Editing a minibinder against a Prosthecochloris MEMO1 family protein

The target was a MEMO1 family protein from Prosthecochloris.

Target sequence: MNENVRYPAVAESFYPSDREELDTFLESILSESTATNNSEKASIRALLVPHAGYAFSGRASAEAYSRLAGNQYRTVFILGNAHAYRFNGIALDTHHIWQSPLGRIPINMDAAEQFRTAAPRLIDYLDIAHHSDHVLEVQLPFLQKTLKTGFSILPILFGENAKDISLKTARILSDILQPDDLLIASSDLSHYPSYDDANAIDRKTLDAIVNIDMKGLERHVRNTMKQNVAHEDALFCGPDGLKTLLRIATQRGWTAEELAYCNSGDAEWRDRDAVVGYGSVAFYEPQ

Starting binder: MMTPEEERRAREVIAIAEEWLEGFREQPGEREAQDRALNIVFFKDGEEMAAAFAEYLKEQARRR

All structures and binding effects described here were computed, and none was measured.

The first step made L38E and F43L in the starting binder, the initial template. On the second helix, L38 had packed against target F56, W269 and R270, and F43 against target P16, F25, Y54 and A55. Under these edits, the interface was predicted to become far weaker. No reliable pose emerged. A charge among aromatic rings and a smaller side chain in a hydrophobic patch could each have hurt.

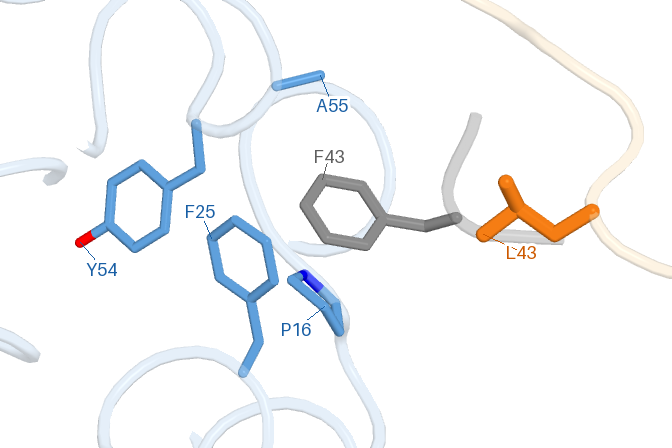
F43L near target P16, F25, Y54 and A55, with the variant overlaid on the earlier pose (old side chain gray, new orange, target blue). Throughout, dashed lines are the polar contacts of just the one model drawn; the discussion ignores those that don't recur across predictions.

Step two made F24Y and K58L. F24, on the first helix, had no consistent target contact; K58, on the third, lay against target D271. The variant's predicted interaction kept about the template's strength. Y24 reached target H83, A84 and H134, hydrogen bonding to H134, and L58 still met D271. The added contacts brought no evident net benefit, and the template stayed.

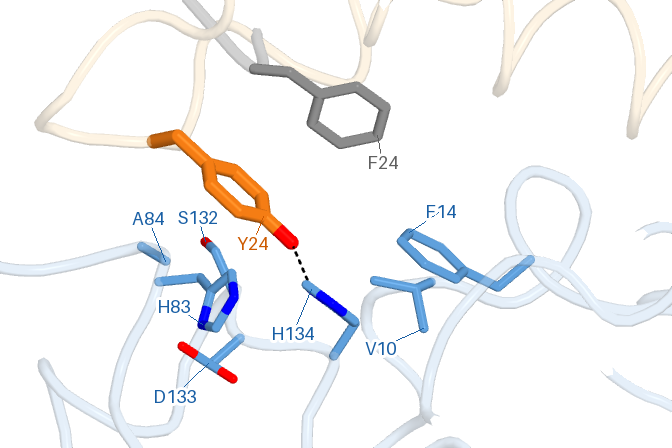
F24Y near target H83, A84 and H134, with the old binder overlaid on the new pose.

Step three made R31Y and D35V on the second helix. R31 had rested on target Y192, while D35 touched target F56, hydrogen bonded to Y192 and formed a salt bridge with R270. I'd call the pair a heavy loser for predicted binding. The variant found no dependable placement. Both charges were gone from a partly polar site, but either edit could have been responsible.

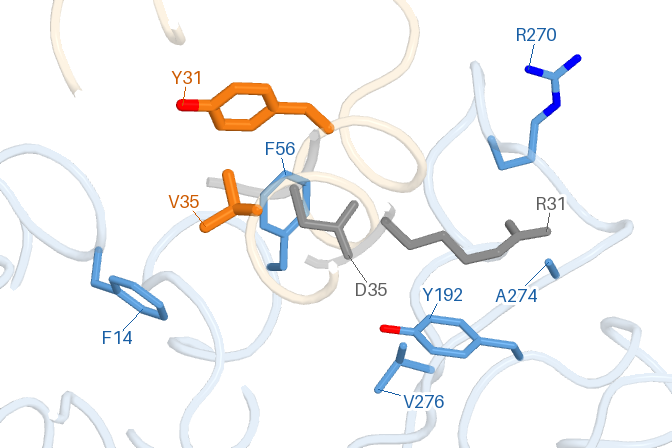
R31Y and D35V near target F56, Y192 and R270.

Step four made P28F, at a loop residue with no lasting target contact. Under this edit, predicted binding was far better, and the variant became the template. F28 made no lasting contact either. Elsewhere, binder R36 gained a hydrogen bond to target S13, N39 packed on S13, and I40 reached target E12, while binder D35 lost its bond to Y192 and L38 left F56 and R270. Proline restricts the backbone, so replacing it may have let the second helix settle differently.

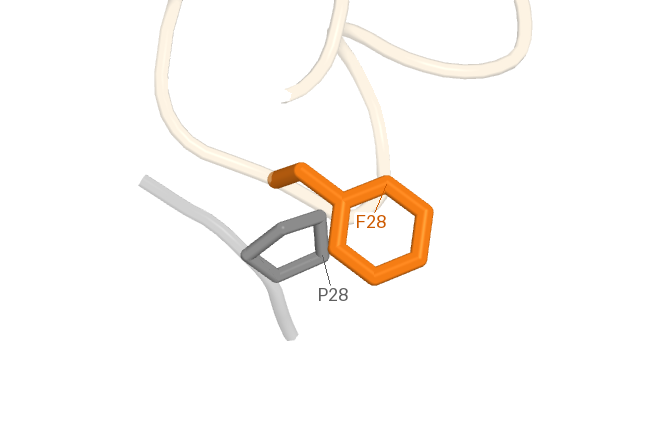
P28F, with no target residue near enough to draw.

Step five made R31M and E47H. R31 had lain on target Y192, and E47, on the third helix, had packed against and hydrogen bonded to target W269. The modelled interface became weaker. M31 still met Y192, but H47 touched target E268 instead of W269, and binder R36 came away from target S13. The lost bonds may have mattered, though the edits' effects could not be separated.

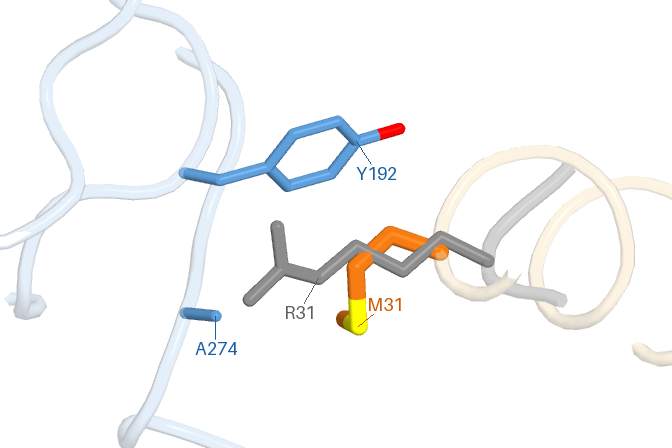
R31M near target Y192 and A274.

Step six made R36E and A54V. R36, on the second helix, had bonded to target S13 and packed on S13 and F14; binder A54, on the third, only grazed target W269. The predicted interaction lost much strength against the template. V54 packed on W269, but E36 kept only F14. Glutamate is shorter than arginine and cannot donate the same hydrogen bond, a plausible cause, although valine may have contributed.

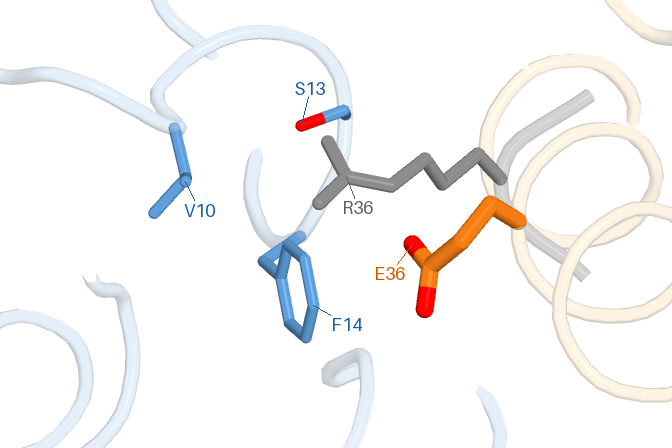
R36E near target V10, S13 and F14.

Step seven made R36Y and F42L. R36 had held target S13 and F14, and F42, further along that helix, had packed on target F25 and A55. For predicted binding, this pair was a big loser. Y36 touched only F14, L42 traded F25 for target F56 and W269, and binder N39 lost its backbone bond to F14. As in step six, a looser hold on the target's S13 loop was a possible explanation.

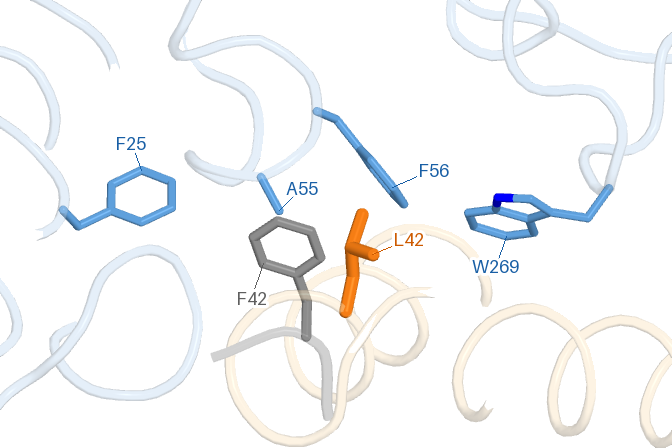
F42L near target F25, A55, F56 and W269.

Step eight made F43W alone. F43 had sat against target P16, F25, Y54 and A55. Computed binding was worse. Tryptophan kept those partners, added target F14 and Y15, and bonded to the F14 backbone, but binder R36 and N39 lost their hydrogen bonds to target S13. The larger ring probably gained its contacts at its neighbors' expense.

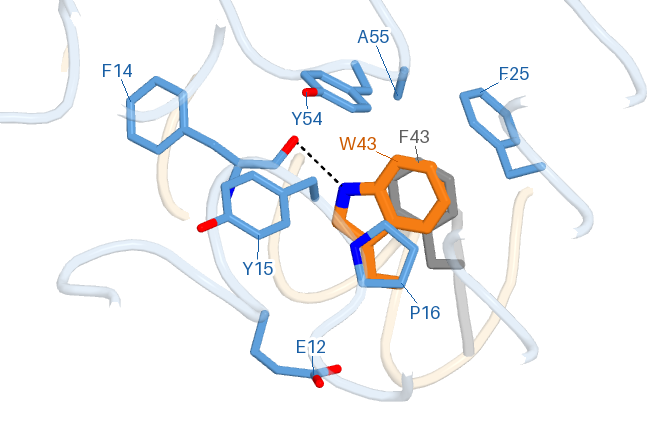
F43W near target F14, Y15, P16, F25, Y54 and A55.

Step nine made R31E, replacing the arginine that lay on target Y192. The interface was predicted to weaken. E31 still packed there, but binder R36 lost target S13, as in step five. Since both methionine and glutamate preserved the Y192 contact, arginine probably offered something more, perhaps a positive charge suited to the region around target D271.

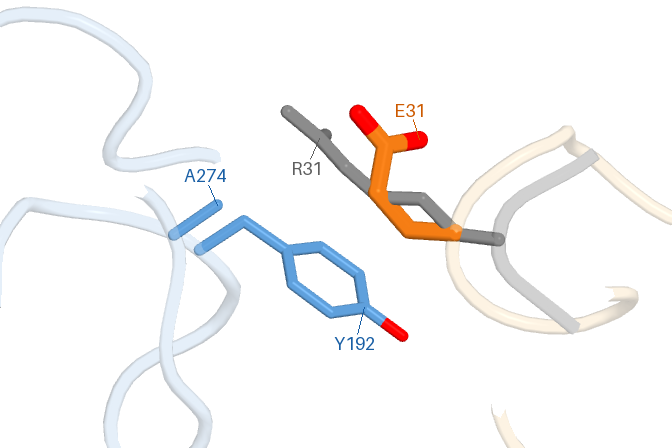
R31E near target Y192 and A274.

Step ten made D35S. D35 had touched target F56 and paired with target R270. The modelled interaction held roughly the template's strength, and the edit was not kept. Serine lost the salt bridge and only brushed F56. That charge pair was apparently dispensable, perhaps because pairing barely repaid the cost of shedding water.

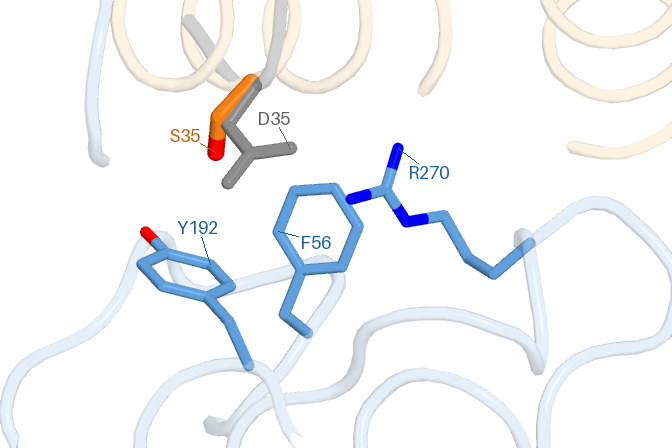
D35S near target F56, Y192 and R270.

Step eleven made F42L and F43K. Both phenylalanines had packed on target F25 and A55, with F43 also reaching P16 and Y54. I'd call this a severe loser for expected binding. The binder had no convincing pose. Removing both rings and putting a charge into a hydrophobic patch probably undid the packing.

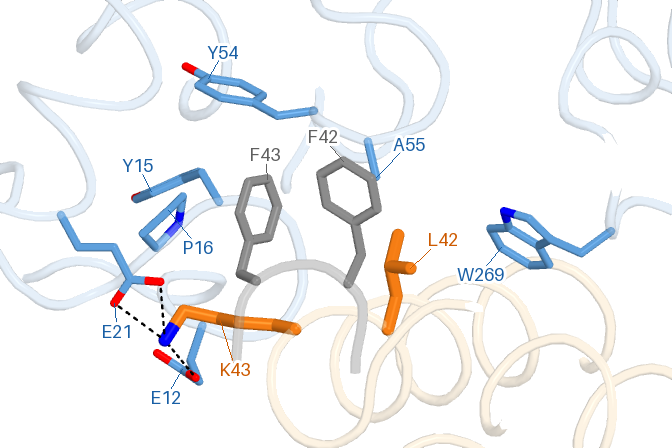
F42L and F43K near target P16, Y54, A55 and W269.

Step twelve made K44F on the second helix, where K44 had formed a salt bridge with target E12. Under this edit, predicted binding was much worse. F44 lay against E12 but could not complement its charge, and binder N39 lost contacts with target S13 and F14. Unlike the salt bridge at position 35, this one seemed important.

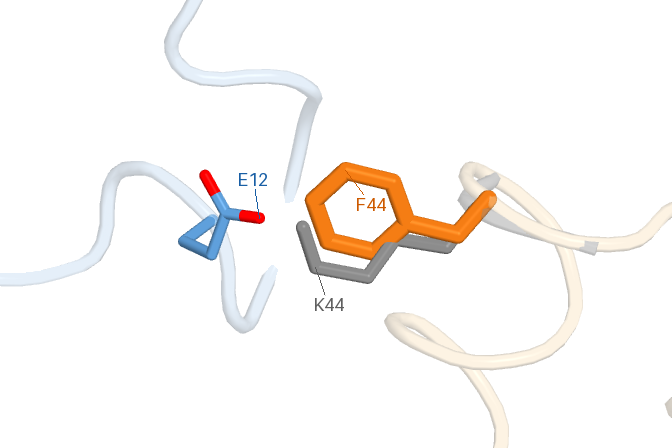
K44F beside target E12.

Step thirteen made F43Y, adding a hydroxyl to the ring that met target P16, F25, Y54 and A55. The computed interface became far weaker. Tyrosine kept those contacts, added target F14 and Y15, and bonded to the backbone of F14, Y54 and A55, while binder N39 stopped packing on target S13. The contacts did not explain so large a drop. Burying a polar group may have been costly, which would also fit tryptophan's result.

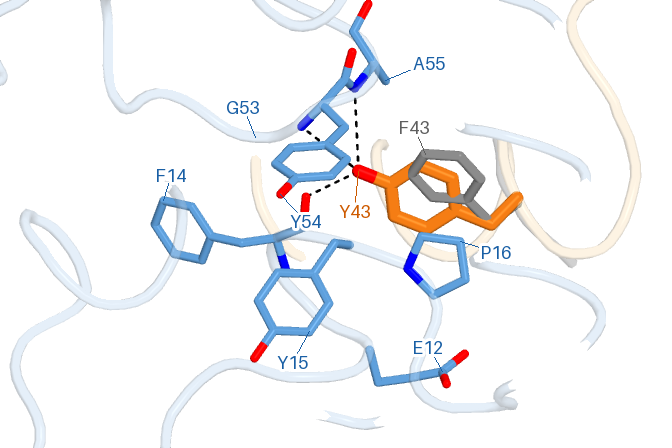
F43Y near target F14, Y15, P16, Y54 and A55.

Step fourteen made L38Y and N39D. L38 had packed on target W269. N39, beside it, had touched target S13, F14 and G53 and bonded to the backbone of S13, F14, Y54 and A55. The predicted interaction fell far below the template's strength. No trustworthy pose was found. Aspartate may have placed a negative charge against backbone carbonyls, or tyrosine may have been too bulky.

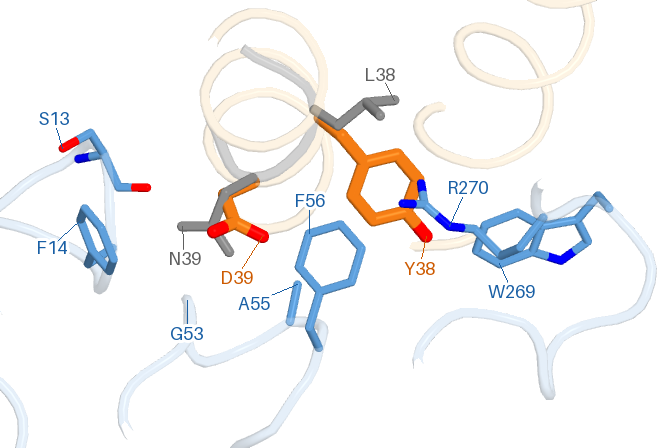
L38Y and N39D near target S13, F14, G53, A55, F56 and W269.

Step fifteen made I40N and E47W. I40, on the second helix, had packed on target E12 and S13, and E47 had bonded to target W269. In prediction, the pair was a major loser for binding. The binder's placement became uncertain. Losing isoleucine's nonpolar surface or glutamate's hydrogen bond could have been the cause.

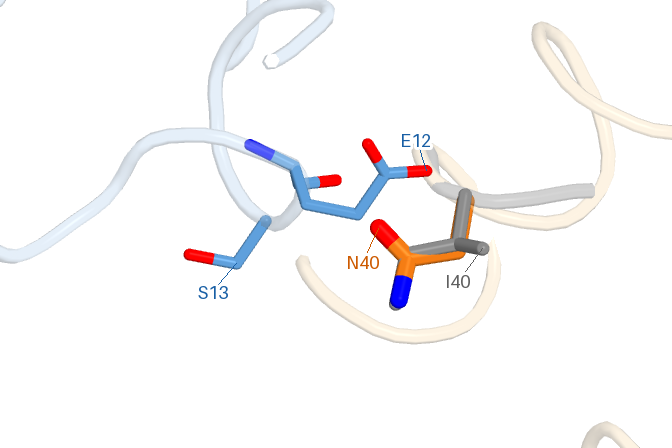
I40N near target E12 and S13.

Step sixteen made N39V and K58R. N39 had bonded to the target backbone at S13, F14, Y54 and A55, while K58 had no regular contact in this template. Predicted binding was better, and both edits entered the template. V39 gave up those bonds and packed on target S13, F14 and F56, R58 bonded to the backbone of target W269, and binder F43 lost target A55. Nonpolar packing, the new bond or both may have helped. Asparagine's bonds were evidently not essential, so their loss alone was unlikely to explain step fourteen.

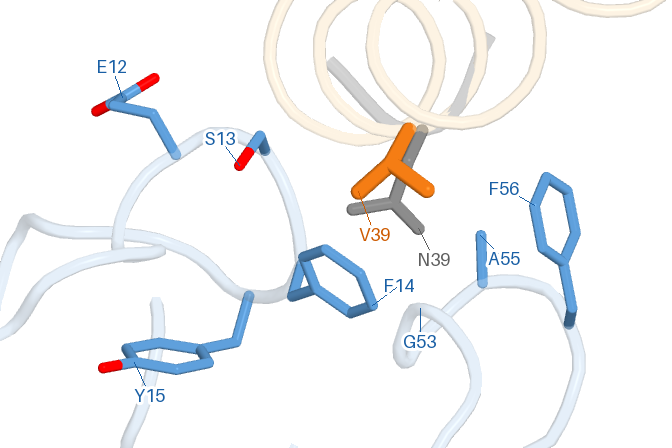
N39V near target S13, F14 and F56.

Step seventeen made I40S and A51W. I40 had covered target E12 and S13, and A51, on the third helix, had lain against target W269. The interface was predicted to become much weaker. S40 scarcely reached its partners, W51 packed on target E268 and W269, and binder R36 left target S13 for H134. Serine may have left a gap, or tryptophan may have displaced the binder.

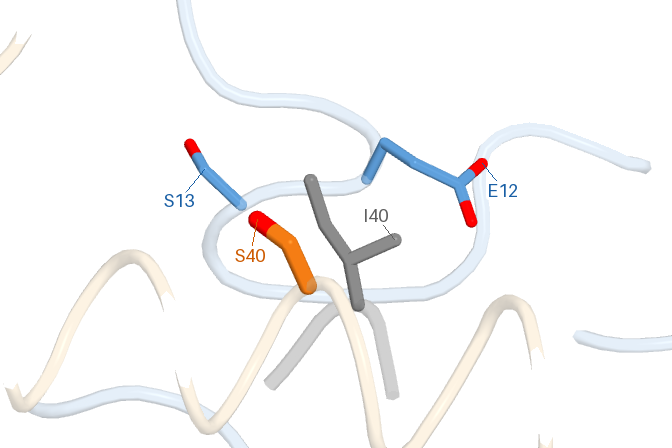
I40S near target E12 and S13.

The best design was the template from step sixteen, carrying P28F, N39V and K58R, and it was predicted to bind far better than the start.

Final binder: MMTPEEERRAREVIAIAEEWLEGFREQFGEREAQDRALVIVFFKDGEEMAAAFAEYLREQARRR

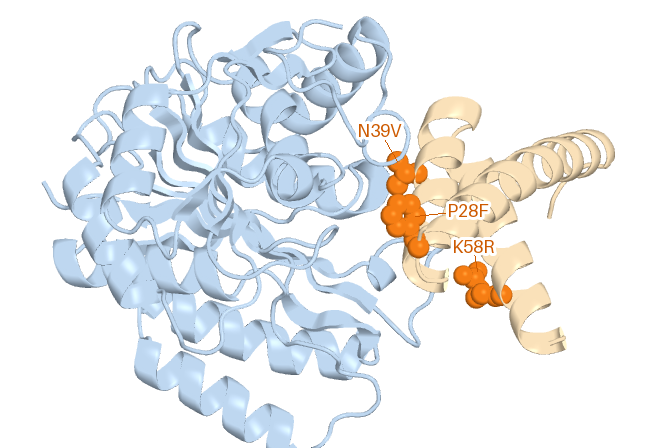
The final complex, with the target pale blue, the binder pale orange and the changed side chains as orange spheres.

For this target, the predictions favored a second helix held against the E12 to F14 loop, with arginine at 36 bonding to S13, nonpolar side chains at 39 and 40, and lysine at 44 pairing with E12. They favored phenylalanine at 43 against target P16, F25 and Y54, with F42 beside it, and arginine at 31 on target Y192. Target W269 was met by binder L38, E47, A50, A51, A54 and R58. The preferences at 31, 43 and 44 rested on single edits, while the others were less certain. Phenylalanine was favored over proline at 28 despite making no steady contact, and position 35 tolerated serine.

The predictions argued against larger or more polar rings at 43, glutamate at 31 and phenylalanine at 44, and more tentatively against acidic residues at 36, 38 or 39 and small polar ones at 40. Added contacts generally did not pay when the hold on target S13 loosened.